Changes to an antibody Fv against a MarR family regulator

Target, a MarR family transcriptional regulator from Rhodospirillaceae, possibly a single domain: MPPPLPTTPVPALVLPQQRLLLQLVAMSGDIAVTHTAPSSILWRTLDECVAQRWVDRTEISPGVYKVTLRPRGRAIARAEEAGAPPGADT

Starting Fv: VH: QVQLVQSGAEVKKPGSSVKVSCKASGGTLSSHVVSWVRQAPGQGLEWMGGILPKYGTTNYAQKFQGRVTITADESTSTAYMELSSLRSEDTAVYYCARGPQKEPGIYRAVWGKGTTVTVSS VL: QSVLTQPPSVSAAPGQKVTISCSGSSSNIGANYVSWYQQLPGTAPKLLIYDDNKRPSGIPDRFSGSKSGTSATLGITGLQTGDEADYYCGTDDASSPYGQVFGGGTKLTVL

Here is the predicted structure of the unmutated complex.
């Protein structure tokens, strides 16, 4: 029986769109985003992930940002990839 | 650079509440997590909670859950921390802190000078 | 009773080097970045080190940070009398978003 993922709880407050953004960055590597729709759901999700220190957002040219995954963000993204939710088939 | 200006010292009786303000000068408050950290006399630093002002999202340390309320007013660039049901052990200096204007992910690079709250009968 | 353990005090002479340790666990230091704060007497804390080993603008390079496993270290070289202060390590608290767990602090005396 493999040891469980770290038993420290993944915060119950991870929203679906936040998890999807983190999974995208984990799968794709660093991504670039533009600040063309500052009230969009994408930008709010990014703001929230930056605020939680799940990602870093670095301006690489005017209005263009690189998004990189921090360790907490990677752990959240991998919790889904590990396939160990309640009721997982095994 | 941004500066955090806190409200003045307060003397309170047990059982009352205190509300401390933290105004950002020279920058916006919007997308920067504002943290509240306290320090009792001769003691270490203790995180109480924080807020992301743009969306009003708050998180509190378990120890203070139910007694602390953190709010923000973007129009005045001011965050507030209110602590209720005060006891003598709440006597402390209360600090606000946040990241630099250009690097919001560095939570506690900029600190206010602190607000002394004394709880005595 | 701090989750992060620091020595209560360290001392060294001007010009010397000192290190301050911070011991934690796999759930804090082992999983998250470490920061260090200097608190001069009667003043607010000042960020010295973030993300384990990065210095904010204005912090001289005689301050350095490192991390190995579940322990972190602040290094200070070329000690000056003005370095006499309390030093705190801190790391994210995985159970409290935005949160930080601090060490108990280390008093540095320059003799």
């Amino acid at each position: 029986m493999p040891p469980p993922l770290p038993t420290t709880p993944v915060p119950a407050l991870v929203l679906p769109q936040q998890r999807l953004l983190l999974q995208l960055v984990a799968m794709s590597g660093d991504i670039a985003v533009t600040h063309t729709a500052p009230s969009s759901i994408l930008w709010r999700t990014l703001d929230e992930c930056v605020a939680q220190r799940w990602v870093d957002r670095t301006e690489i040219s005017p209005g263009v940002y690189k998004v990189t995954l921090r360790p907490r963000g990677r752990a959240i993204a991998r919790a889904e990839e590990a396939g160990a939710p309640p009721g997982a088939d095994t | 650079q941004v500066q955090l200006v806190q409200s003045g010292a307060e003397v309170k009786k047990p059982g009352s509440s205190v509300k401390v303000s933290c105004k950002a000068s020279g920058g916006t408050l919007s997308s920067h997590v504002v943290s509240w950290v306290r320090q009792a006399p001769g003691q270490g630093l203790e995180w109480m909670g924080g807020i992301l002002p743009k969306y009003g999202t708050t998180n509190y340390a378990q120890k203070f859950q139910g007694r602390v309320t953190i709010t923000a007013d973007e129009s005045t660039s001011t965050a507030y921390m209110e602590l209720s049901s005060l006891r003598s052990e709440d006597t402390a200096v209360y600090y606000c802190a946040r990241g630099p204007q250009k690097e919001p992910g560095i939570y506690r690079a900029v600190w206010g000078k602190g607000t002394t709250v004394t709880v005595s009968s | 009773q701090s989750v992060l353990t620091q020595p209560p005090s360290v001392s060294a002479a001007p010009g010397q080097k000192v290190t301050i340790s911070c011991s934690g666990s796999s759930s804090n230091i082992g999983a998250n970045y470490v920061s260090w704060y200097q608190q001069l007497p009667g003043t607010a804390p000042k960020l010295l080190i973030y993300d384990d080993n990065k210095r904010p603008s204005g912090i001289p390079d005689r301050f350095s940070g490192s991390k190995s496993g579940t322990s972190a270290t602040l290094g200070i070289t070329g000690l000056q009398t003005g370095d006499e202060a309390d030093y705190y390590c801190g790391t994210d608290d995985a159970s409290s978003p935005y949160g930080q767990v601090f060490g108990g602090g280390t008093k540095l005396t320059v003799l």

The site combined helical target residues (R44, D47, A51, P71) with the loop arginines R53 and R70. Heavy V33, L52 and Y107 and light Y98 surrounded target A51, while heavy K54 and Y55 engaged D47. Light D51 and D92 formed salt bridges to the loop arginines, and light Y33 rested on R70 and P71.

All structures and outcomes here were computed, not measured. Numbering is sequential along each chain, and residues not marked heavy or light are the target's.

Variant 1. The changes were S to M at heavy 31, Y to F at heavy 55 and S to E at light 27. They severely compromised predicted affinity relative to the starting design, and no reliable complex emerged. Both serines had been peripheral, whereas heavy Y55 had lain against R44 and D47 and hydrogen-bonded to D47. Losing its hydroxyl was a plausible cause, though untested alone.

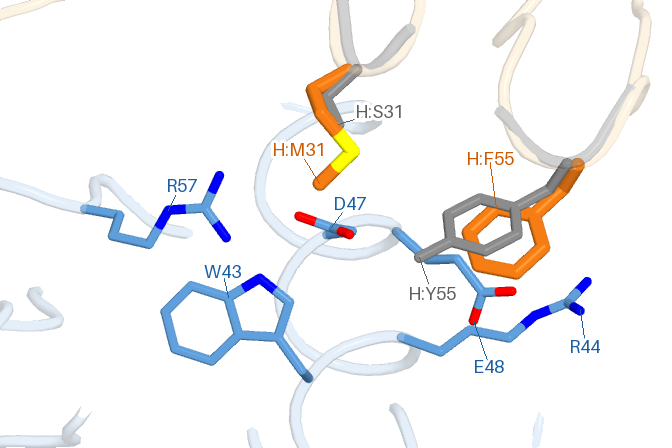
Heavy Y55F and S31M overlaid on the earlier pose near target R44 and D47, with old side chains gray, new ones orange and target residues blue. These views use one predicted model apiece and draw its polar contacts as dashes; the text counts only contacts that most of the models share.

Variant 2. Put simply, K to R at heavy 102 made the binder stick more tightly in the prediction. This CDR-H3 lysine had lacked a steady partner. Arginine lay against strand residues D56 and T58 and formed a salt bridge with D56, which apparently outweighed its proximity to positive R70. The pose shifted, bringing light A94 onto R72 and taking heavy Y107 off A51 and R53. This became the best design so far.

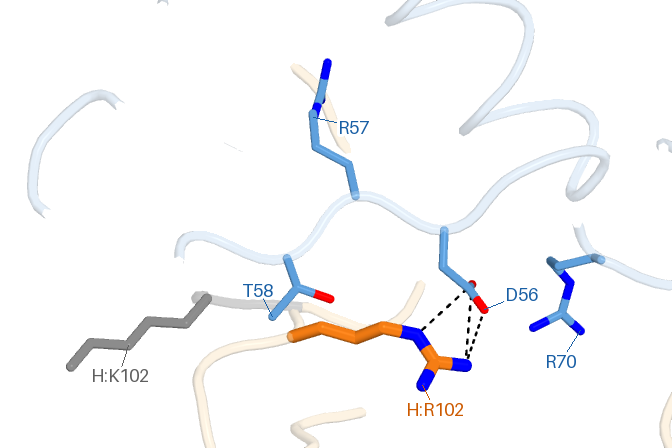
Heavy K102R near target D56, T58 and R70, with the old binder overlaid on the new pose.

Variant 3. What R to G at heavy 102 produced was much weaker predicted binding. With no side chain, the position lost its hold on D56 and T58 and only grazed V50 and R57. The pose moved, and light Y98 lost a backbone hydrogen bond to R53. Arginine was kept.

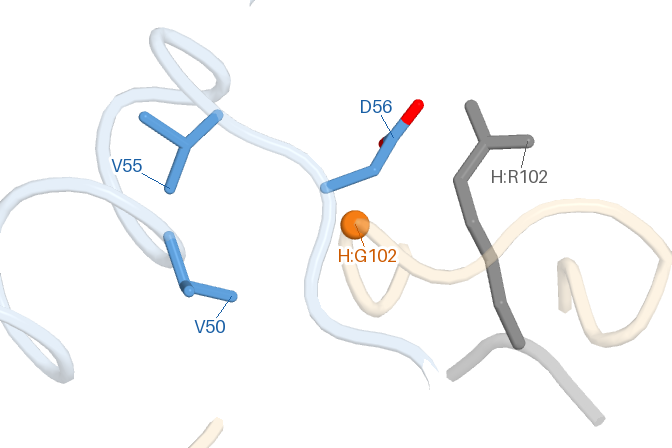
Heavy R102G near target V50 and D56, with the old binder overlaid on the new pose.

Variant 4. According to the prediction, R to N at heavy 102 made the binder far worse at holding the target. Asparagine found no lasting contact, and in the shifted pose light A94 left R72 and light Y98 left A51. Polarity alone seemed insufficient, suggesting a need for length and positive charge. Arginine again stayed.

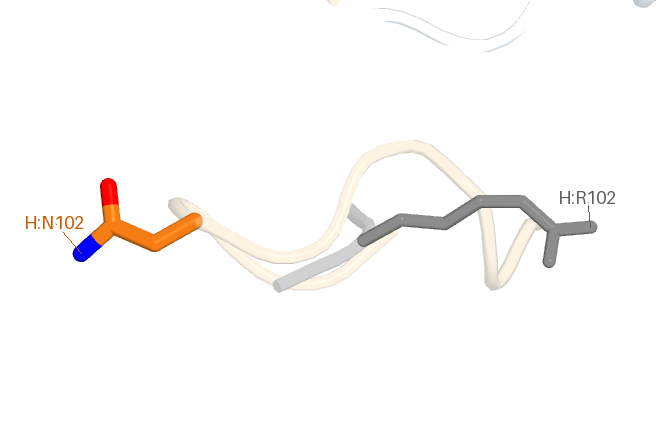
Heavy R102N, with the old binder overlaid on the new pose and no target residue near enough to draw.

Variant 5. With L to F at heavy 52, Y to D at heavy 55, D to L at light 92 and Y to I at light 98, predicted recognition was far poorer. The complex could not be placed confidently, and the set was dropped. It removed the light D92 salt bridge to R53, put a negative charge where heavy Y55 had met negative D47, and altered two neighbours of A51. Any of these could have contributed.

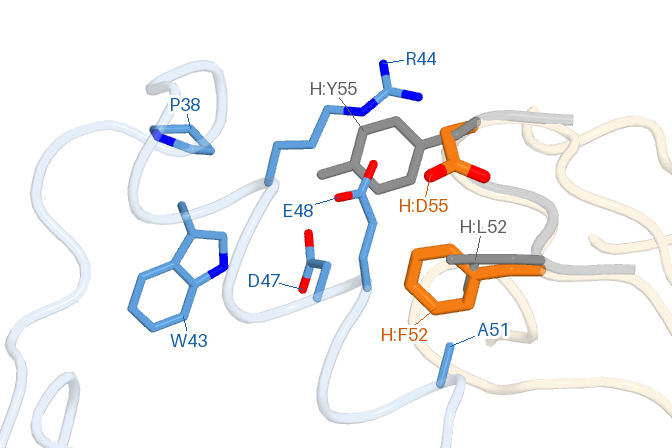
Heavy L52F and Y55D overlaid on the earlier pose near target R44, D47 and A51.

Variant 6. S to N at heavy 31 — predicted call: worse. Both side chains only brushed D47 and R57 from CDR-H1, so local contacts did not explain the decline. Elsewhere, heavy R102 came off T58 and light Y98 lost its backbone bond to R53. Serine was retained.

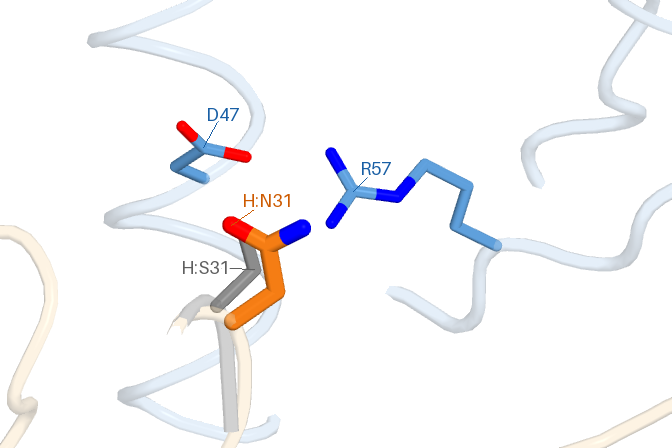
Heavy S31N beside target D47 and R57.

Variant 7. The light chain took N to L at position 32, D to T at 51 and A to Y at 94. These sharply compromised predicted affinity, gave no dependable pose and were discarded. Light N32 had been marginal, but threonine could not replace the light D51 salt bridge to R70. Tyrosine may also have been too bulky where light A94 had fitted against R72.

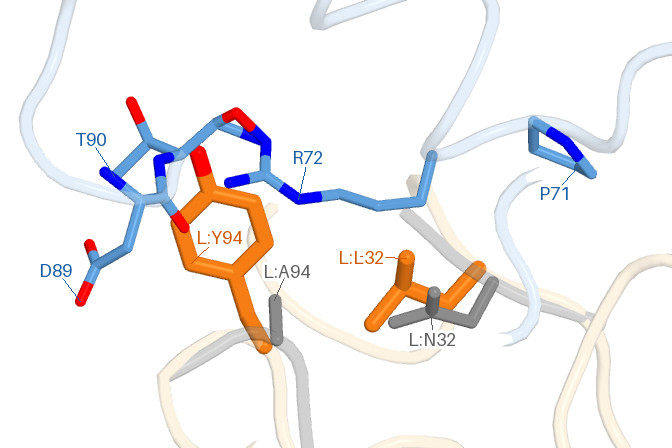
Light A94Y and N32L overlaid on the earlier pose near target P71 and R72.

Variant 8. Put simply, R to K at heavy 102, P to E at heavy 104 and A to V at light 31 tightened predicted binding. Light V31 lay against R72 and made a backbone-to-backbone hydrogen bond with it, where alanine had hardly reached. Heavy K102 traded the D56 salt bridge for a hydrogen bond to T58, and heavy E104 gave up proline's contact with E59. As the pose shifted, heavy Y107 engaged D56 and the heavy P100 backbone bonded to R53. The closer fit at R72 may have helped, but no change was isolated. All three entered the best design so far.

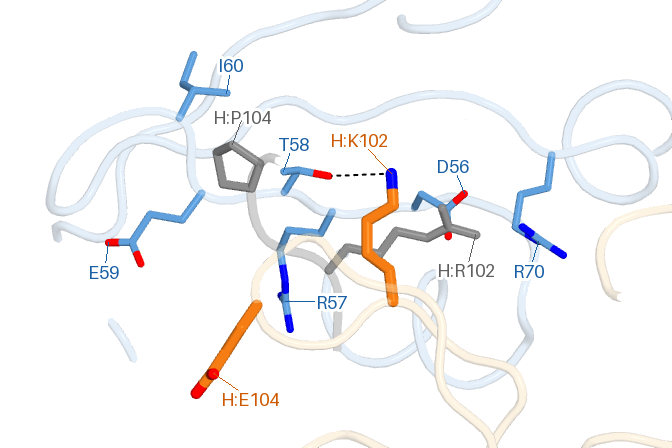
Heavy R102K and P104E near target D56, T58, E59 and R70.

Variant 9. What Y to L at heavy 55, P to E at heavy 100 and D to M at light 92 produced was far weaker predicted binding, with no trustworthy pose. Leucine could not hydrogen-bond to D47 as tyrosine had. The other changes hit partners of R53, removing the light D92 salt bridge and possibly loosening the backbone at heavy 100. None was kept.

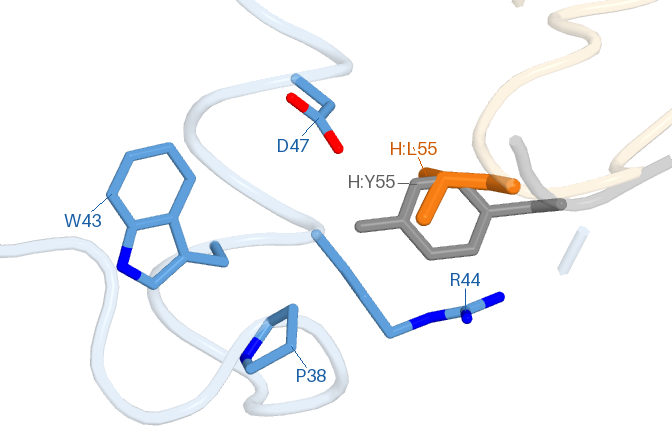
Heavy Y55L near target R44 and D47.

Variant 10. According to the prediction, S to G at heavy 31, K to R at heavy 102, N to R at light 32 and Y to A at light 33 made the binder much worse at holding the target. The pose was uncertain and the set was rejected. Heavy R102 had helped earlier, so suspicion fell more on the light chain. Alanine removed the ring covering R70 and P71, and light R32 brought positive charge near R72.

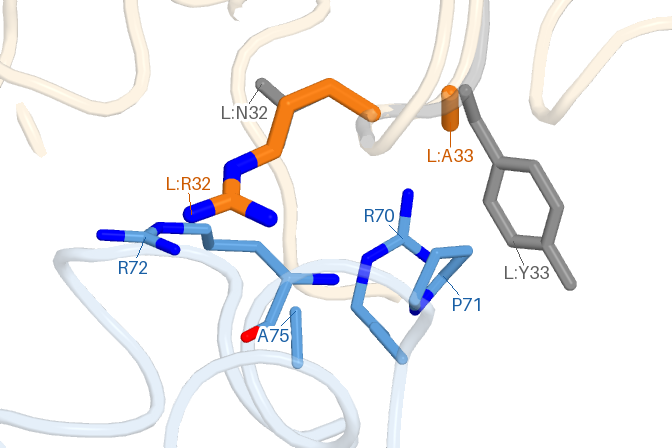
Light N32R and Y33A overlaid on the earlier pose near target R70, P71 and R72.

Variant 11. With V to Y at light 31, D to E at light 92 and A to Q at light 94, predicted recognition was far poorer. Light Y31 lost valine's backbone bond and close fit with R72, and light Q94 met P9, V10 and P11 instead of R72. Light E92 bridged both R53 and R72, and light Y33 gained contacts, but heavy Y107 packed less against D56. The additions apparently did not repay the losses, and the variant was dropped.

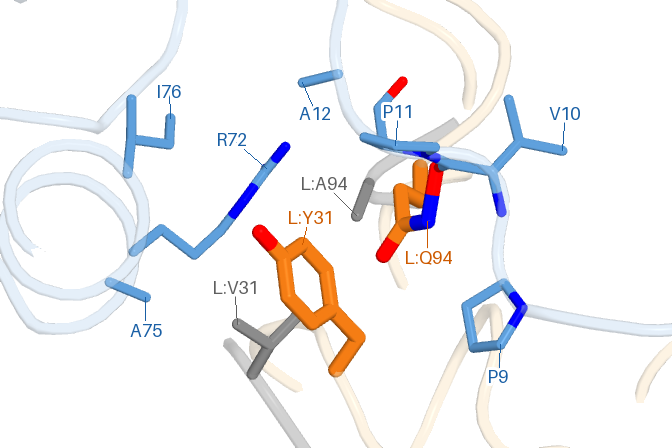
Light V31Y and A94Q near target P9, V10, P11 and R72.

Variant 12. T to V at heavy 57, G to N at heavy 99 and N to Q at light 32 — predicted call: worse. These positions had only skimmed R44, R53 and R72, respectively, and gained nothing. The pose shifted, separating heavy K102 from T58 and heavy Y107 from D56, although heavy Y107 picked up R53. Replacing the flexible glycine may have reshaped CDR-H3. The changes were not adopted.

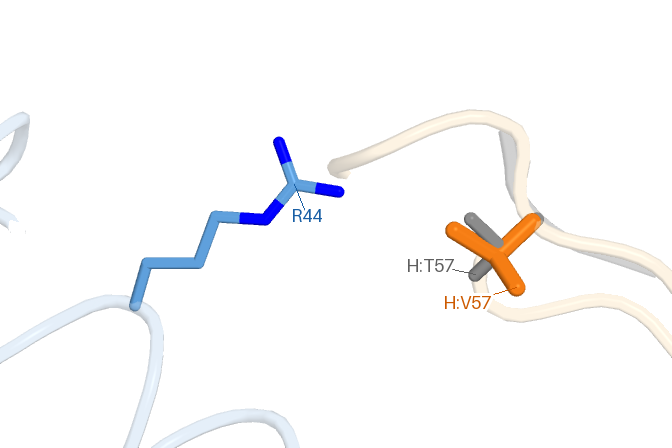
Heavy T57V beside target R44.

Variant 13. The heavy chain took L to A at position 52, K to R at 102 and Y to R at 107. These greatly compromised predicted affinity, left the pose unresolved and were set aside. Alanine offered less surface to A51 than leucine. Heavy Y107 had lain against and hydrogen-bonded to both D56 and R70, so arginine there, together with heavy R102, may have concentrated too much positive charge near R70.

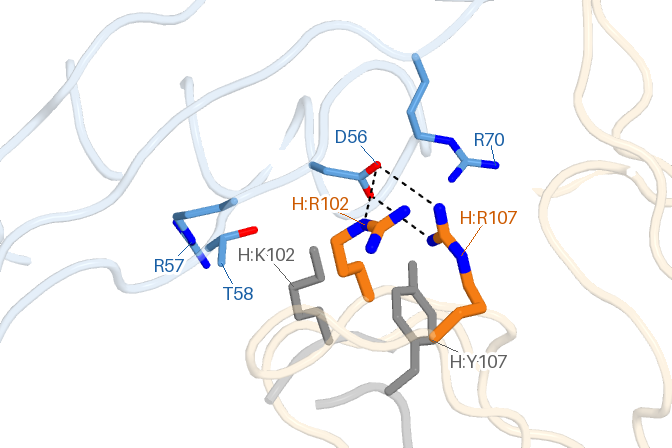
Heavy K102R and Y107R near target D56, T58 and R70.

Variant 14. Put simply, heavy-chain Y to K at position 55, G to E at 99, P to Y at 100 and Q to E at 101 made predicted binding far looser. No credible pose remained, and nothing was carried forward. Lysine might have complemented D47, but lacked the ring that had lain against it and R44. The other changes rebuilt the CDR-H3 stretch beside V50, A51 and R53, obscuring the cause.

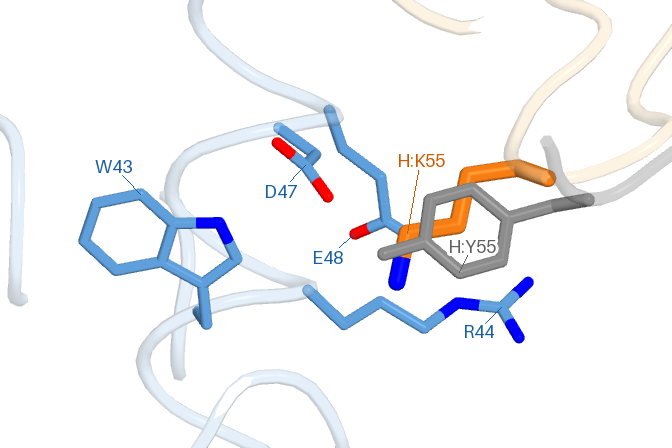
Heavy Y55K overlaid on the earlier pose near target R44, D47 and E48.

Variant 15. What L to I at heavy 52, Y to H at heavy 107, P to F at light 97 and Y to F at light 98 produced was much weaker predicted binding. Heavy I52 still met A51, light F98 preserved the contacts with Q52, and light F97 added packing there. The clearest loss was at heavy 107, where the shorter histidine scarcely reached D56 and R70. Light A94 also left R72. The set was discarded.

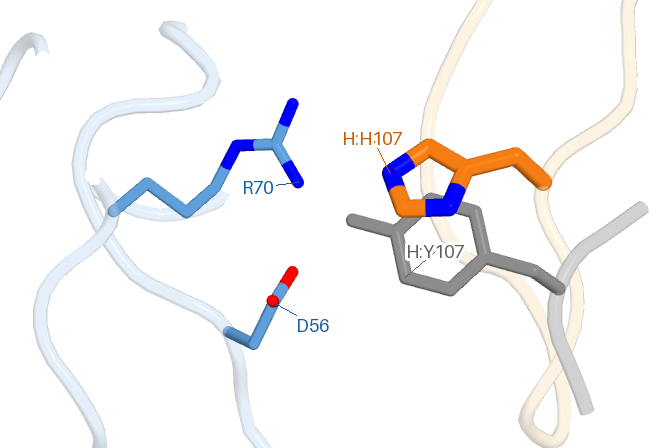
Heavy Y107H near target D56 and R70.

Variant 16. According to the prediction, heavy-chain K to L at position 54, Y to S at 55, G to L at 99 and Q to E at 101 made the binder far worse at holding the target. It had no convincing pose and was dropped. The CDR-H2 changes removed both the salt bridge and tyrosine's contacts with D47, a likely cost, though the peripheral CDR-H3 changes may have added to it.

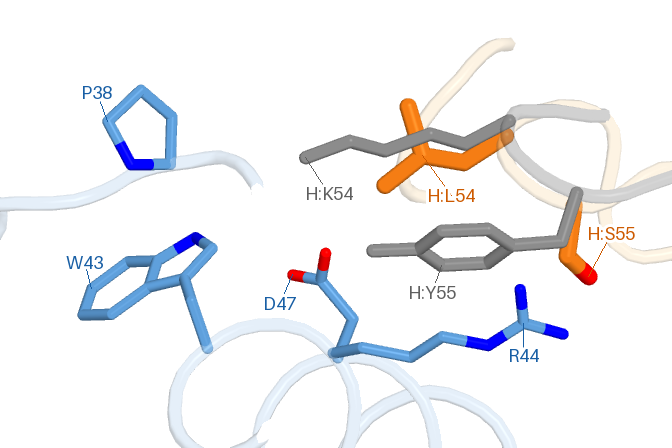
Heavy K54L and Y55S overlaid on the earlier pose near target R44 and D47.

Variant 17. With S to G at heavy 31, P to I at heavy 100, Y to L at heavy 107 and S to A at light 95, predicted recognition was poorer. Heavy I100 lost the backbone bond to R53, and heavy L107, lacking ring and hydroxyl, lost D56 and R70. Heavy G31 and light A95 had no stable partners. Contacts of heavy K102 with T58 and light Y98 with Q52 also disappeared. The best design so far stood.

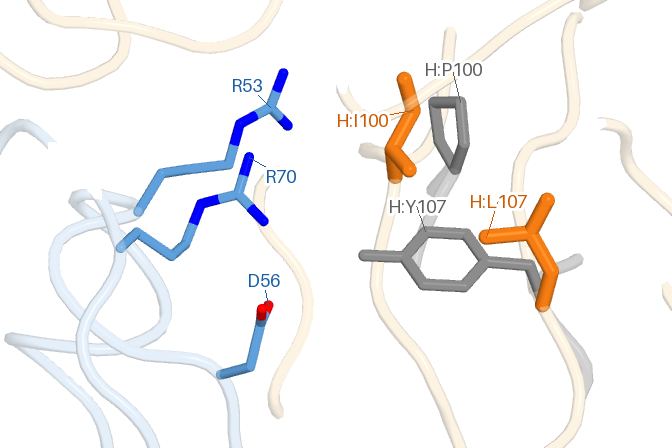
Heavy Y107L and P100I near target R53, D56 and R70.

Variant 18. S to N at heavy 31, L to F at heavy 52, K to R at heavy 102 and P to N at light 97 — predicted call: better. Light N97 lay against L13 and Q52 and hydrogen-bonded to the L13 backbone, where proline had only grazed Q52. The larger heavy F52 covered D47 as well as A51. Heavy R102 exchanged the T58 bond for the D56 salt bridge, while heavy Y107 left D56 and heavy Q101 settled onto V50. Heavy N31, unfavorable alone earlier, stayed peripheral. Credit could not be divided, and all four changes were kept.

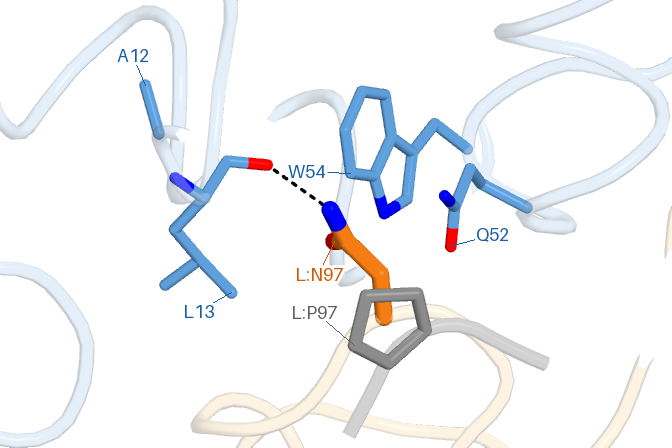
Light P97N near target L13 and Q52.

Variant 18 was the best design overall, with a confidently modelled interface and far better predicted binding than the start. It carried heavy S31N, L52F, K102R and P104E, and light A31V and P97N.

Final Fv: VH: QVQLVQSGAEVKKPGSSVKVSCKASGGTLSNHVVSWVRQAPGQGLEWMGGIFPKYGTTNYAQKFQGRVTITADESTSTAYMELSSLRSEDTAVYYCARGPQREEGIYRAVWGKGTTVTVSS VL: QSVLTQPPSVSAAPGQKVTISCSGSSSNIGVNYVSWYQQLPGTAPKLLIYDDNKRPSGIPDRFSGSKSGTSATLGITGLQTGDEADYYCGTDDASSNYGQVFGGGTKLTVL

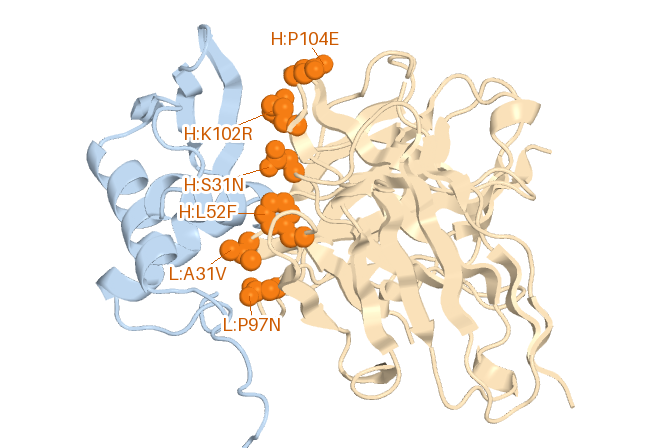
The final complex, with the target pale blue, the binder pale orange and side chains that differ from the start as orange spheres.

The predictions favored a binder that matched the site's separate charges. On the helix, that meant lysine at heavy 54 and tyrosine at heavy 55 for D47, with hydrophobic heavy V33 and F52 over A51. At the D56 and T58 strand, heavy 102 called for a long, positive side chain, with arginine ahead of lysine when compared alone. The loop arginines were served by acids, light D92 for R53 and light D51 for R70. Tyrosines at heavy 107 and light 33 also covered R70, and the heavy P100 backbone bonded to R53.

Toward the edges, the favored design placed compact light V31 and A94 against R72, light N97 at the L13 backbone and light Y98 against Q52.

The predictions disfavored glycine or asparagine at heavy 102. Every variant replacing heavy Y55, P100 or Y107, or light D92, also declined, as did those with bulky residues at light 31 or 94. Those changes always came with others, so the case against each was less direct.